# Designing a minibinder for pseudouridine synthase

The target is a pseudouridine synthase from Pseudomonadota.

Target sequence: MTGLLKKLAPFTYEAYCGAMTRLIRFNKPFDVLPQFTDRSTEGGPRKTLSDFIDCPGVYPAGRLDRDSEGLMLLTDNGRLQAWISDPRNKMAKTYWVQVEGTPDEAALQALRQGVELKDGLTNPAKARRIDEPAGLWARTPPIRVRKSVPDTWIELTITEGRNRQVRRMTAAVGHPTLRLIRFAIGAWTLDELAQAKWEDLEPPKVPGRPKPAQLPNRRAQARRAKEKAKDTEQKKTGGKARKPRRPS

Starting minibinder: DDDDFDDVDNLRVYHDEDDGDDYALFLFEFGDDLYHIYFNLNTFEVEIYLAFEDGLELLDRFTVDPEDAEDFLDDLLDRRYIRRFVRRFR

In silico complex, binder last:
């Protein structure tokens, strides 16, 4: 224990006690990787956060898919980063979603009550039709306009995050997502922040990380269900936790 | 790279005032994926998450034996553990 903290000493003092906490918001353009480096060896160079953010020491608190736009939060404070990202805090995220077609009240109510996805029923949400947001910036490249199929903007607020959840939710109610913008995380918004720009925010006082509830392991639960349904061979007797292997 | 300076920027150490424990939070970029690894430096409990837009999915949870904890930390710092984990998980 003492040896672990000593080995990490260069990261301990400055992260907790020495430097002012920095929190920034960024309005991420479409087709920008939500990371500072492109570690892929395939394809041509892709845009990253480093093309837009010259703010040493910050790293994303949470994530925003490459093909999503809008609000990202970045910080240099590990406790704040952990708190923003922790699903147990059930931080509300509000999206502006351009969907194919015109959702009727039944579709909106399904979004609100919860949608059955492959990884389980979604949490209750807020959903409403809206007009196209005023002053909305252009997406580059623009979405494809289809004259034979209308599109509609909705505002959707969720308190969880699964792999491509908003897109899967709207598709499941019959209205695939054409454009996705995260407008807000909790009380932080994109108000008055232009696309591709960032600015400092006042960092909050961070409460302690919630301890008690187990986070669901939805991917492992789904994998186990598939294995039970498929495999009739001998039952496994070993533990489920994996131990680290010896260094190679 | 195995001794890459970028690994330093992806590490945060913090104290949780509610449980009194110290944590090392590792963020590992692997291709287009981002992994969060929380290592409790007091209990040796490890939680590994895949990060999505707006959320974390727990991939594994275990406790490292105390005698292995320093070697495990070395494997995290050198990215050796995350490389092995991603190969096995995928």
């Amino acid at each position: 224990m003492t040896g672990l903290l000593k080995k990490l000493a260069p990261f301990t003092y400055e992260a907790y006690c020495g430097a002012m906490t920095r929190l920034i918001r960024f309005n991420k353009p479409f087709d920008v990787l939500p990371q500072f480096t492109d570690r892929s060896t395939e394809g041509g160079p892709r845009k990253t956060l480093s093309d837009f953010i010259d703010c040493p020491g910050v790293y994303p608190a949470g994530r925003l898919d490459r093909d999503s736009e809008g609000l990202m939060l970045l910080t240099d404070n590990g406790r704040l980063q952990a708190w923003i990202s922790d699903p147990r805090n059930k931080m509300a995220k509000t999206y502006w979603v351009q969907v194919e077609g015109t959702p009727d009240e039944a579709a909106l109510q399904a979004l609100r009550q919860g949608v059955e996805l492959k990884d389980g029923l979604t949490n209750p949400a807020k959903a409403r039709r809206i007009d196209e947001p005023a002053g909305l910036w252009a997406r580059t490249p623009p979405i494809r306009v289809r004259k034979s199929v209308p599109d509609t903007w909705i505002e959707l607020t969720i308190t969880e995050g699964r792999n491509r959840q908003v897109r899967r939710m709207t598709a499941a109610v019959g209205h695939p997502t054409l454009r996705l913008i995260r407008f807000a995380i909790g009380a932080w918004t994109l108000d008055e922040l232009a696309q591709a720009k960032w600015e400092d925010l006042e960092p909050p006082k961070v409460p302690g990380r919630p301890k008690p509830a187990q986070l669901p392991n939805r991917r492992a639960q789904a994998r186990r269900a598939k294995e039970k349904a498929k495999d009739t061979e001998q039952k496994k007797t070993g533990g489920k936790a994996r131990k680290p292997r010896r260094p190679s | 790279d195995d001794d890459d300076f970028d690994d330093v920027d992806n590490l945060r150490v913090y104290h949780d005032e509610d449980d009194g424990d110290d944590y090392a939070l590792f963020l590992f970029e692997f291709g287009d994926d981002l992994y969060h690894i929380y290592f409790n430096l007091n209990t040796f409990e490890v939680e590994i998450y895949l990060a999505f837009e707006d959320g974390l999915e727990l991939l594994d949870r275990f406790t490292v034996d105390p005698e292995d904890a320093e070697d495990f930390l070395d494997d995290l710092l050198d990215r050796r553990y995350i490389r092995r984990f991603v190969r096995r998980f995928r």

Every structure and binding outcome here comes from computed models of the complex, not from measurement.

## Round 1: D18Y

The binder's Asp18, on its first strand, rests against the target's Gly208. Does predicted binding get worse or better with D18Y?

Better, most likely, and this becomes the running best. Tyr18 lies against the target's Arg209 and Pro247, probably helped by its broad ring. The binder also shifts, and its Asp9 gains a salt bridge to the target's Arg39, so the benefit may not be purely local.

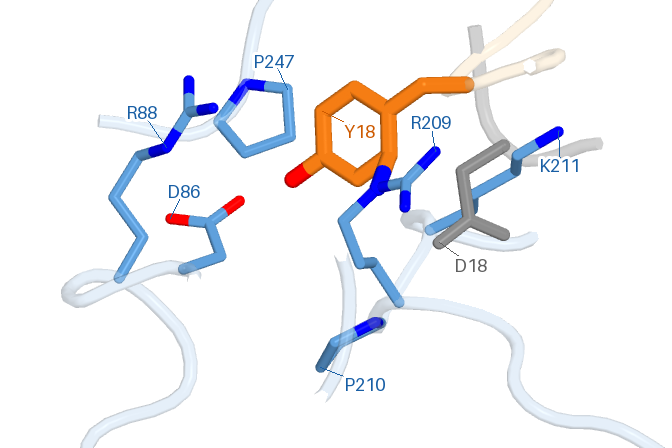
D18Y near the target's Arg209 and Pro247, with the old side chain gray, the new one orange and target residues blue. Throughout, dashed lines are the polar contacts of just the one model drawn; the text goes by what most predictions agree on, which may be fewer bonds.

## Round 2: F5E and F52L

The binder's Phe5, in a loop, has no lasting target contact, while Phe52, on strand four, meets the target's Arg162 and Asn163. Is the F5E/F52L variant a stronger predicted binder than the running best?

Yes, stronger in the model, and both changes are kept. Leu52 holds the same partners, Glu5 grazes the target's Arg39, and the binder repositions. Swapping a possibly exposed ring for an acid near arginine could help, but neither change is tested alone.

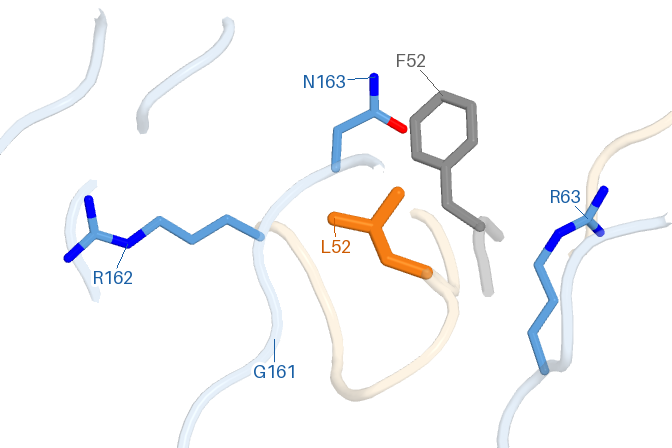
F52L beside the target's Arg162 and Asn163.

## Round 3: F28E and F89Y

The binder's Phe28, on strand two, hydrogen-bonds through its backbone to the target's Tyr59. Phe89, on the second helix, brushes the target's Arg245. Which way do F28E and F89Y shift predicted affinity?

Sharply downward, so both are dropped. Neither new residue holds a steady contact, and the binder moves, losing Asp9's salt bridge. Glutamate has the same backbone atoms as phenylalanine, so the ring may have been holding the strand in place, though F89Y could share the blame.

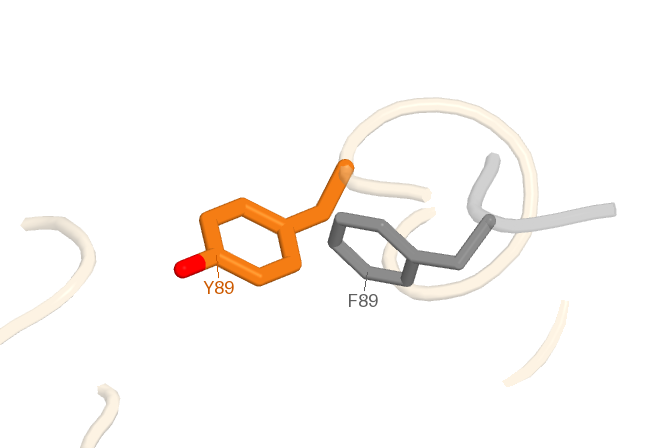
F89Y, with no target residue close enough to draw.

## Round 4: D7E, L27F and H36N

The binder's Asp7, in a loop, has no regular partner. Leu27, on strand two, touches the target's Tyr59 and Gln81, with a backbone hydrogen bond to the former. His36, on strand three, skims the target's Gln81 and Ser85. Is binding expected to get worse or better with D7E, L27F and H36N?

Better, most likely, and all three join the running best. Glu7 reaches the target's Arg39, Phe27 lies against Tyr59 and Gln81 without the backbone bond, and Asn36 remains marginal. A longer acid and a larger hydrophobic face are both plausible contributors, but their effects cannot be separated.

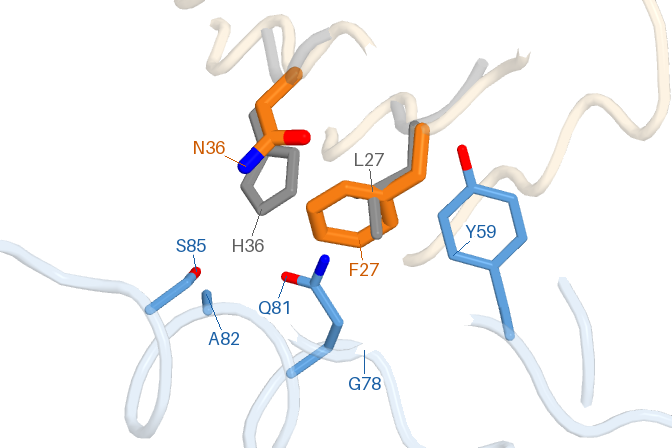
L27F and H36N near the target's Tyr59, Gln81 and Ser85.

## Round 5: D68E

The binder's Asp68, on the first helix, makes no consistent target contact. Is D68E predicted to bind more strongly than the running best?

No, about equally, so Asp68 stays. The pose shifts, but Glu68 only grazes the target's Arg245, probably too lightly for the opposite charges to matter.

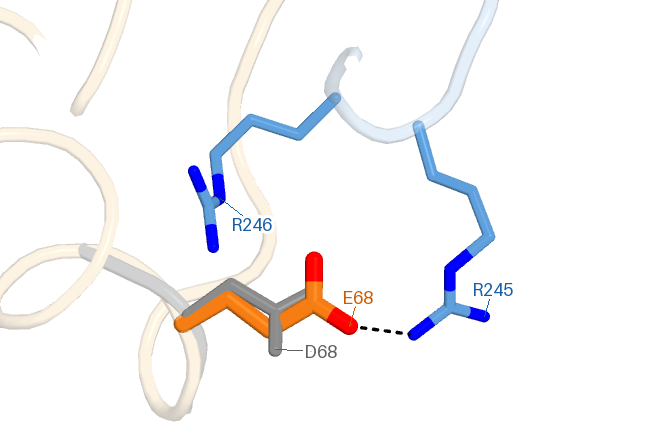
D68E near the target's Arg245 and Arg246.

## Round 6: E47P

In the running best, the binder's Glu47, on strand four, has no steady partner on the target. Which way does E47P move predicted affinity?

Neither way, and it is not kept. Pro47 also makes no lasting contact. Proline often disrupts strands because it lacks a backbone NH, yet this position appears to tolerate it, with some shift in pose.

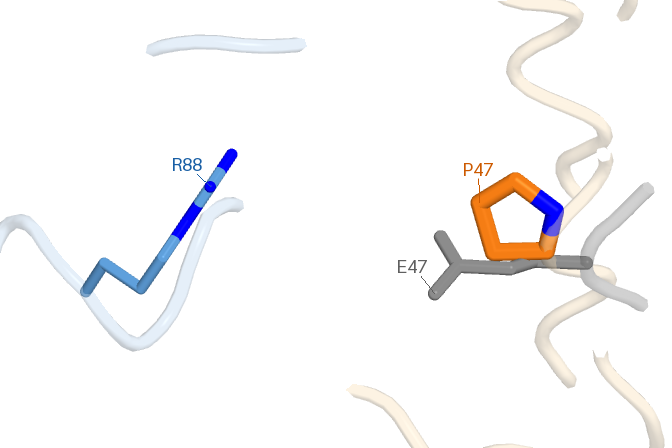
E47P near the target's Arg88.

## Round 7: R12N and E53Q

The binder's Arg12, on strand one, hydrogen-bonds to the backbone of the target's Gly57 and Val58 and leans on Tyr59. Glu53, in a loop, touches the target's Leu64 and hydrogen-bonds with Asp65, Ser68 and Arg182, despite sharing Asp65's charge. Does modelled binding get worse or better with R12N and E53Q?

Much worse, most likely, and the pair is discarded. Gln53 keeps those contacts, removes the like-charge pairing and adds a hydrogen bond to the target's Tyr95. Asn12 hardly reaches Gly57 and Tyr59, and the binder shifts. Losing arginine's reach is the likelier cause, although that is an inference.

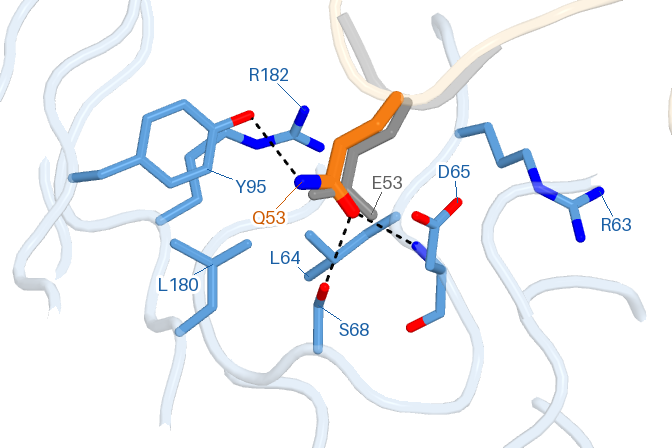
E53Q among the target's Leu64, Asp65, Ser68, Tyr95 and Arg182.

## Round 8: L52D

The binder's Leu52 sits against the target's Arg162 and Asn163. Is L52D a stronger predicted binder than the running best?

No, weaker in the model, so leucine stays. The pose shifts and Asp52 retains only Asn163. An acid near arginine sounds attractive, but phenylalanine and leucine both touch Arg162 and aspartate does not, suggesting that nonpolar bulk matters more here.

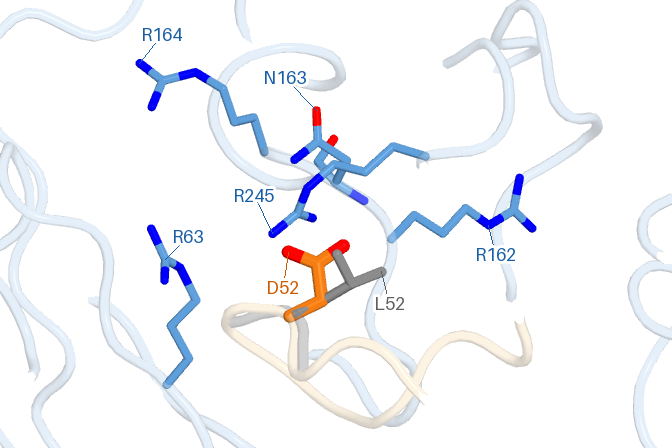
L52D near the target's Arg162 and Asn163.

## Round 9: V13I and D54E

The binder's Val13, on strand one, touches the target's Phe11 and pairs backbones with Tyr13. Asp54, in a loop, hydrogen-bonds with the target's Lys93, Tyr95 and Gly161 and contacts Ile158. Where do V13I and D54E take predicted affinity?

It likely stays level, and neither is adopted. Ile13 adds contact with the target's Thr12. Glu54 reaches the backbone of the target's Gln165 and Val166 but gives up the hydrogen bonds to Tyr95 and Gly161. Gains and losses may simply cancel.

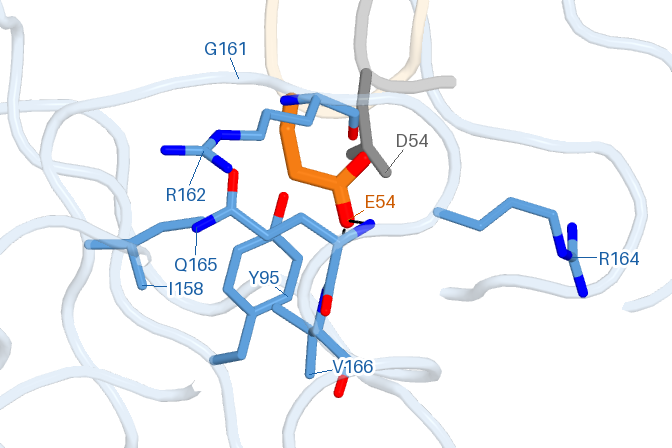
D54E among the target's Tyr95, Ile158, Gly161, Gln165 and Val166.

## Round 10: T43Y

The binder's Thr43 occupies a loop with no stable target contact. Is binding predicted to get worse or better with T43Y?

Most likely neither, so the running best stands. Tyr43 hydrogen-bonds to the backbone of the target's Ala222 and touches Lys226. These lie in a highly charged tail that may be too mobile to reward new contacts.

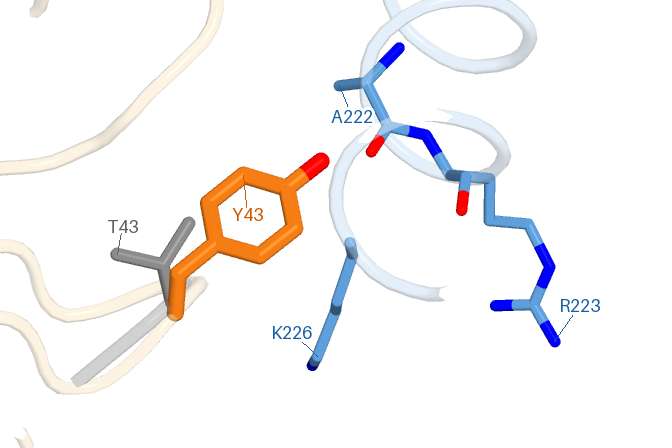
T43Y beside the target's Ala222, Arg223 and Lys226.

## Round 11: E29V and L34I

The binder's Glu29, on strand two, touches the target's Gln35 and hydrogen-bonds with Phe36 and Thr37. Leu34, on strand three, rests on the target's Pro60. Is E29V/L34I expected to bind more strongly than the running best?

No, far more weakly in the model, and both are dropped. Ile34 still meets Pro60, but Val29 keeps only Gln35. The binder shifts, and its Phe28 loses the backbone bond to the target's Tyr59. Valine may give up polar contacts without supplying enough surface in return, though L34I could also contribute.

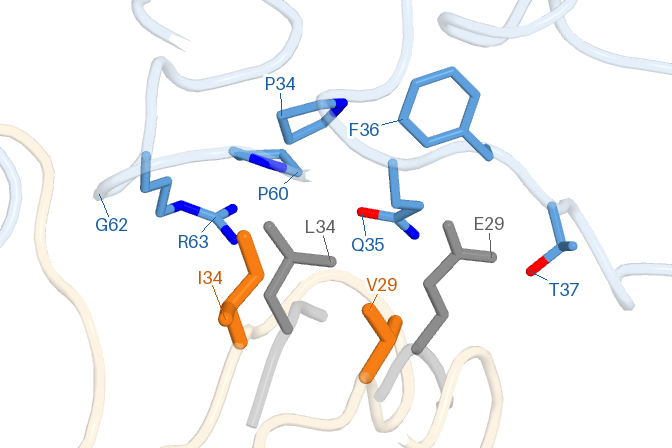
E29V and L34I near the target's Gln35, Phe36, Thr37 and Pro60.

## Round 12: R12L and Y81W

The binder's Arg12 bonds to the target's backbone at Gly57 and Val58 and touches Tyr59, while Tyr81, on the second helix, has no steady contact. In which direction do R12L and Y81W shift predicted affinity?

Downward, so neither is kept. Trp81 makes no steady contact either. Leu12 still touches Tyr59, but its side chain cannot donate hydrogen bonds. Together with round 7, this points to a need for arginine's length and polar tip, although position 12 never changes alone.

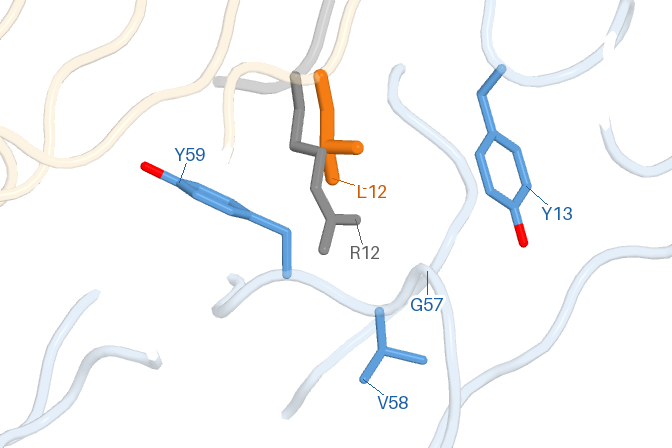
R12L beside the target's Gly57, Val58 and Tyr59.

## Round 13: F62Y

The binder's Phe62, on strand five, lies against the target's Arg242. Does F62Y make predicted binding worse or better?

Most likely neither, and Phe62 remains. In a shifted pose, Tyr62 leaves Arg242 and just brushes the target's Thr232. Again, contacts with the tail seem to count for little.

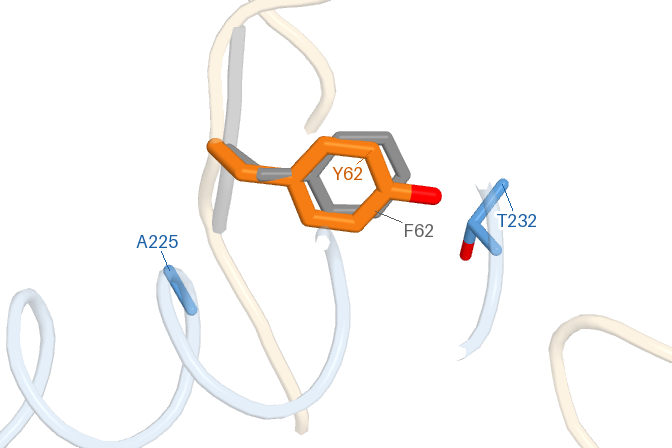
F62Y near the target's Ala225 and Thr232.

## Round 14: E29F and L77Y

The binder's Glu29 contacts the target's Gln35, Phe36 and Thr37, and Leu77, on the first helix, touches the target's Phe11. Is E29F/L77Y a stronger predicted binder than the running best?

No, equivalent in the model, so it is not carried forward. Phe29 loses glutamate's hydrogen bonds but spreads across the target's Gln35, Tyr59 and Pro60. Tyr77 keeps Phe11, adds the target's Leu8 and bonds to the backbone of Lys7. A large ring may compensate at position 29 where valine cannot, or Tyr77 may be offsetting a loss.

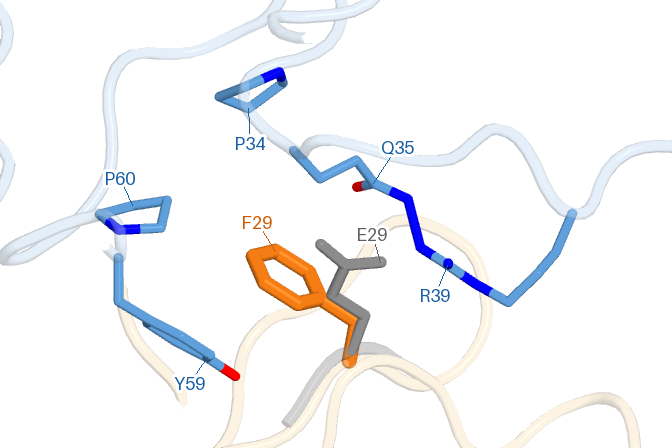
E29F near the target's Gln35, Tyr59 and Pro60.

## Round 15: F27H

The binder's Phe27 lies against the target's Tyr59 and Gln81. Which way does F27H send predicted affinity?

Steeply downward, so phenylalanine stays. His27 keeps both partners and even adds a hydrogen bond to Gln81, but the binder's Asn10 loses contact with Tyr59 and its Arg12 loses the bond to the target's Val58. With leucine workable earlier, this site seems to favor a hydrophobic side chain. Burying polar histidine may cost more than its hydrogen bond returns.

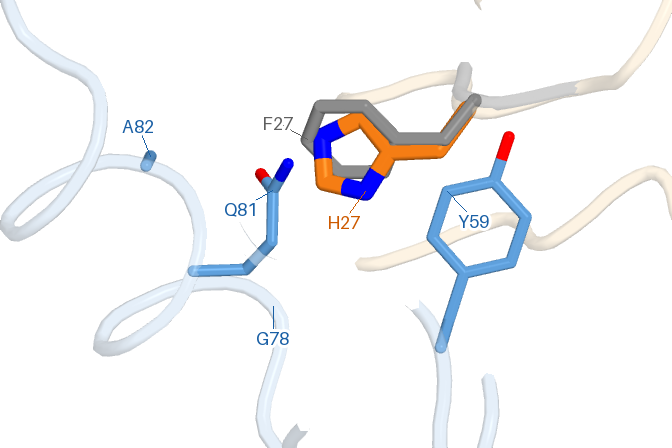
F27H beside the target's Tyr59, Gly78 and Gln81.

## Round 16: E17F and E53R

The binder's Glu17, on strand one, hydrogen-bonds through its backbone to the target's Arg79. Glu53 nestles among the target's Leu64, Asp65, Ser68 and Arg182. Is binding expected to get worse or better with E17F and E53R?

Much worse, most likely, and both are rejected. The model finds no reliable placement for the binder, so contacts cannot explain the result. Arginine might pair with Asp65, but it could also crowd the site or be repelled by Arg182, and E17F may contribute too.

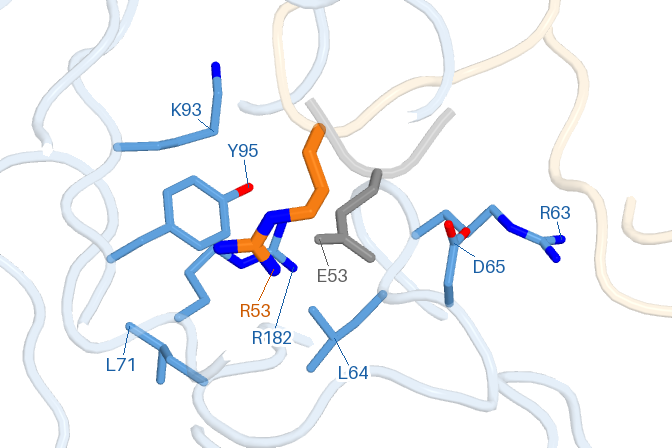
E53R overlaid on the earlier pose, near the target's Asp65, Tyr95 and Arg182.

## The final design

The overall best is the round 4 design, carrying F5E, D7E, D18Y, L27F, H36N and F52L. Its predicted binding is far better than the starting design's, and its interface is modelled with confidence, though Tyr18 no longer makes a steady contact.

Final sequence: DDDDEDEVDNLRVYHDEYDGDDYALFFFEFGDDLYNIYFNLNTFEVEIYLALEDGLELLDRFTVDPEDAEDFLDDLLDRRYIRRFVRRFR

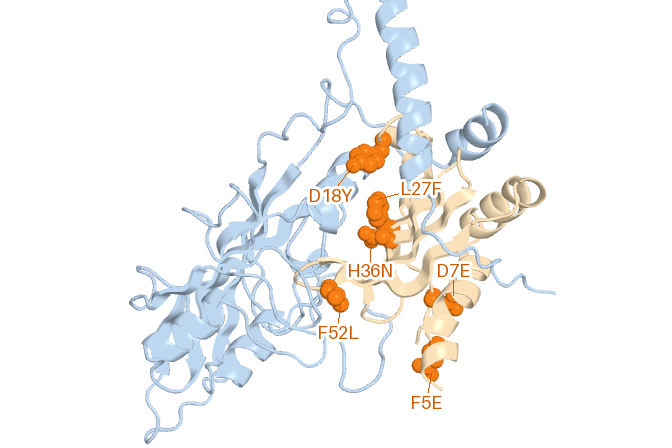
The final complex, with the target pale blue, the binder pale orange and the changed side chains as orange spheres.

## What this target wants

The predictions favor hydrophobic side chains at binder position 27, against the target's Tyr59 and Gln81, and at position 52, against Arg162 and Asn163. Single changes give the clearest evidence here: histidine at 27 and aspartate at 52 both lower predicted affinity.

Paired changes suggest keeping the binder's Arg12 to reach the backbone of the target's Gly57 and Val58, and Phe28 beside it on the neighboring strand. Position 29 seems to suit hydrogen-bonding glutamate, or perhaps a large ring.

The modelled interface also places the binder's acidic Glu7 and Asp9 at the target's Arg39, and Glu53 and Asp54 in a hydrogen-bond network around Asp65, Ser68 and Tyr95. The binder's first helix covers the target's Leu4, Leu8 and Phe11 with Leu73 and Leu77, while Glu70 and Asp74 pair with Lys7.

The predictions argue against polar replacements at the hydrophobic positions and, less firmly, against shortening Arg12, valine at 29 or arginine at 53. They show little reward for new contacts with the target's charged tail beyond the early gain with D18Y.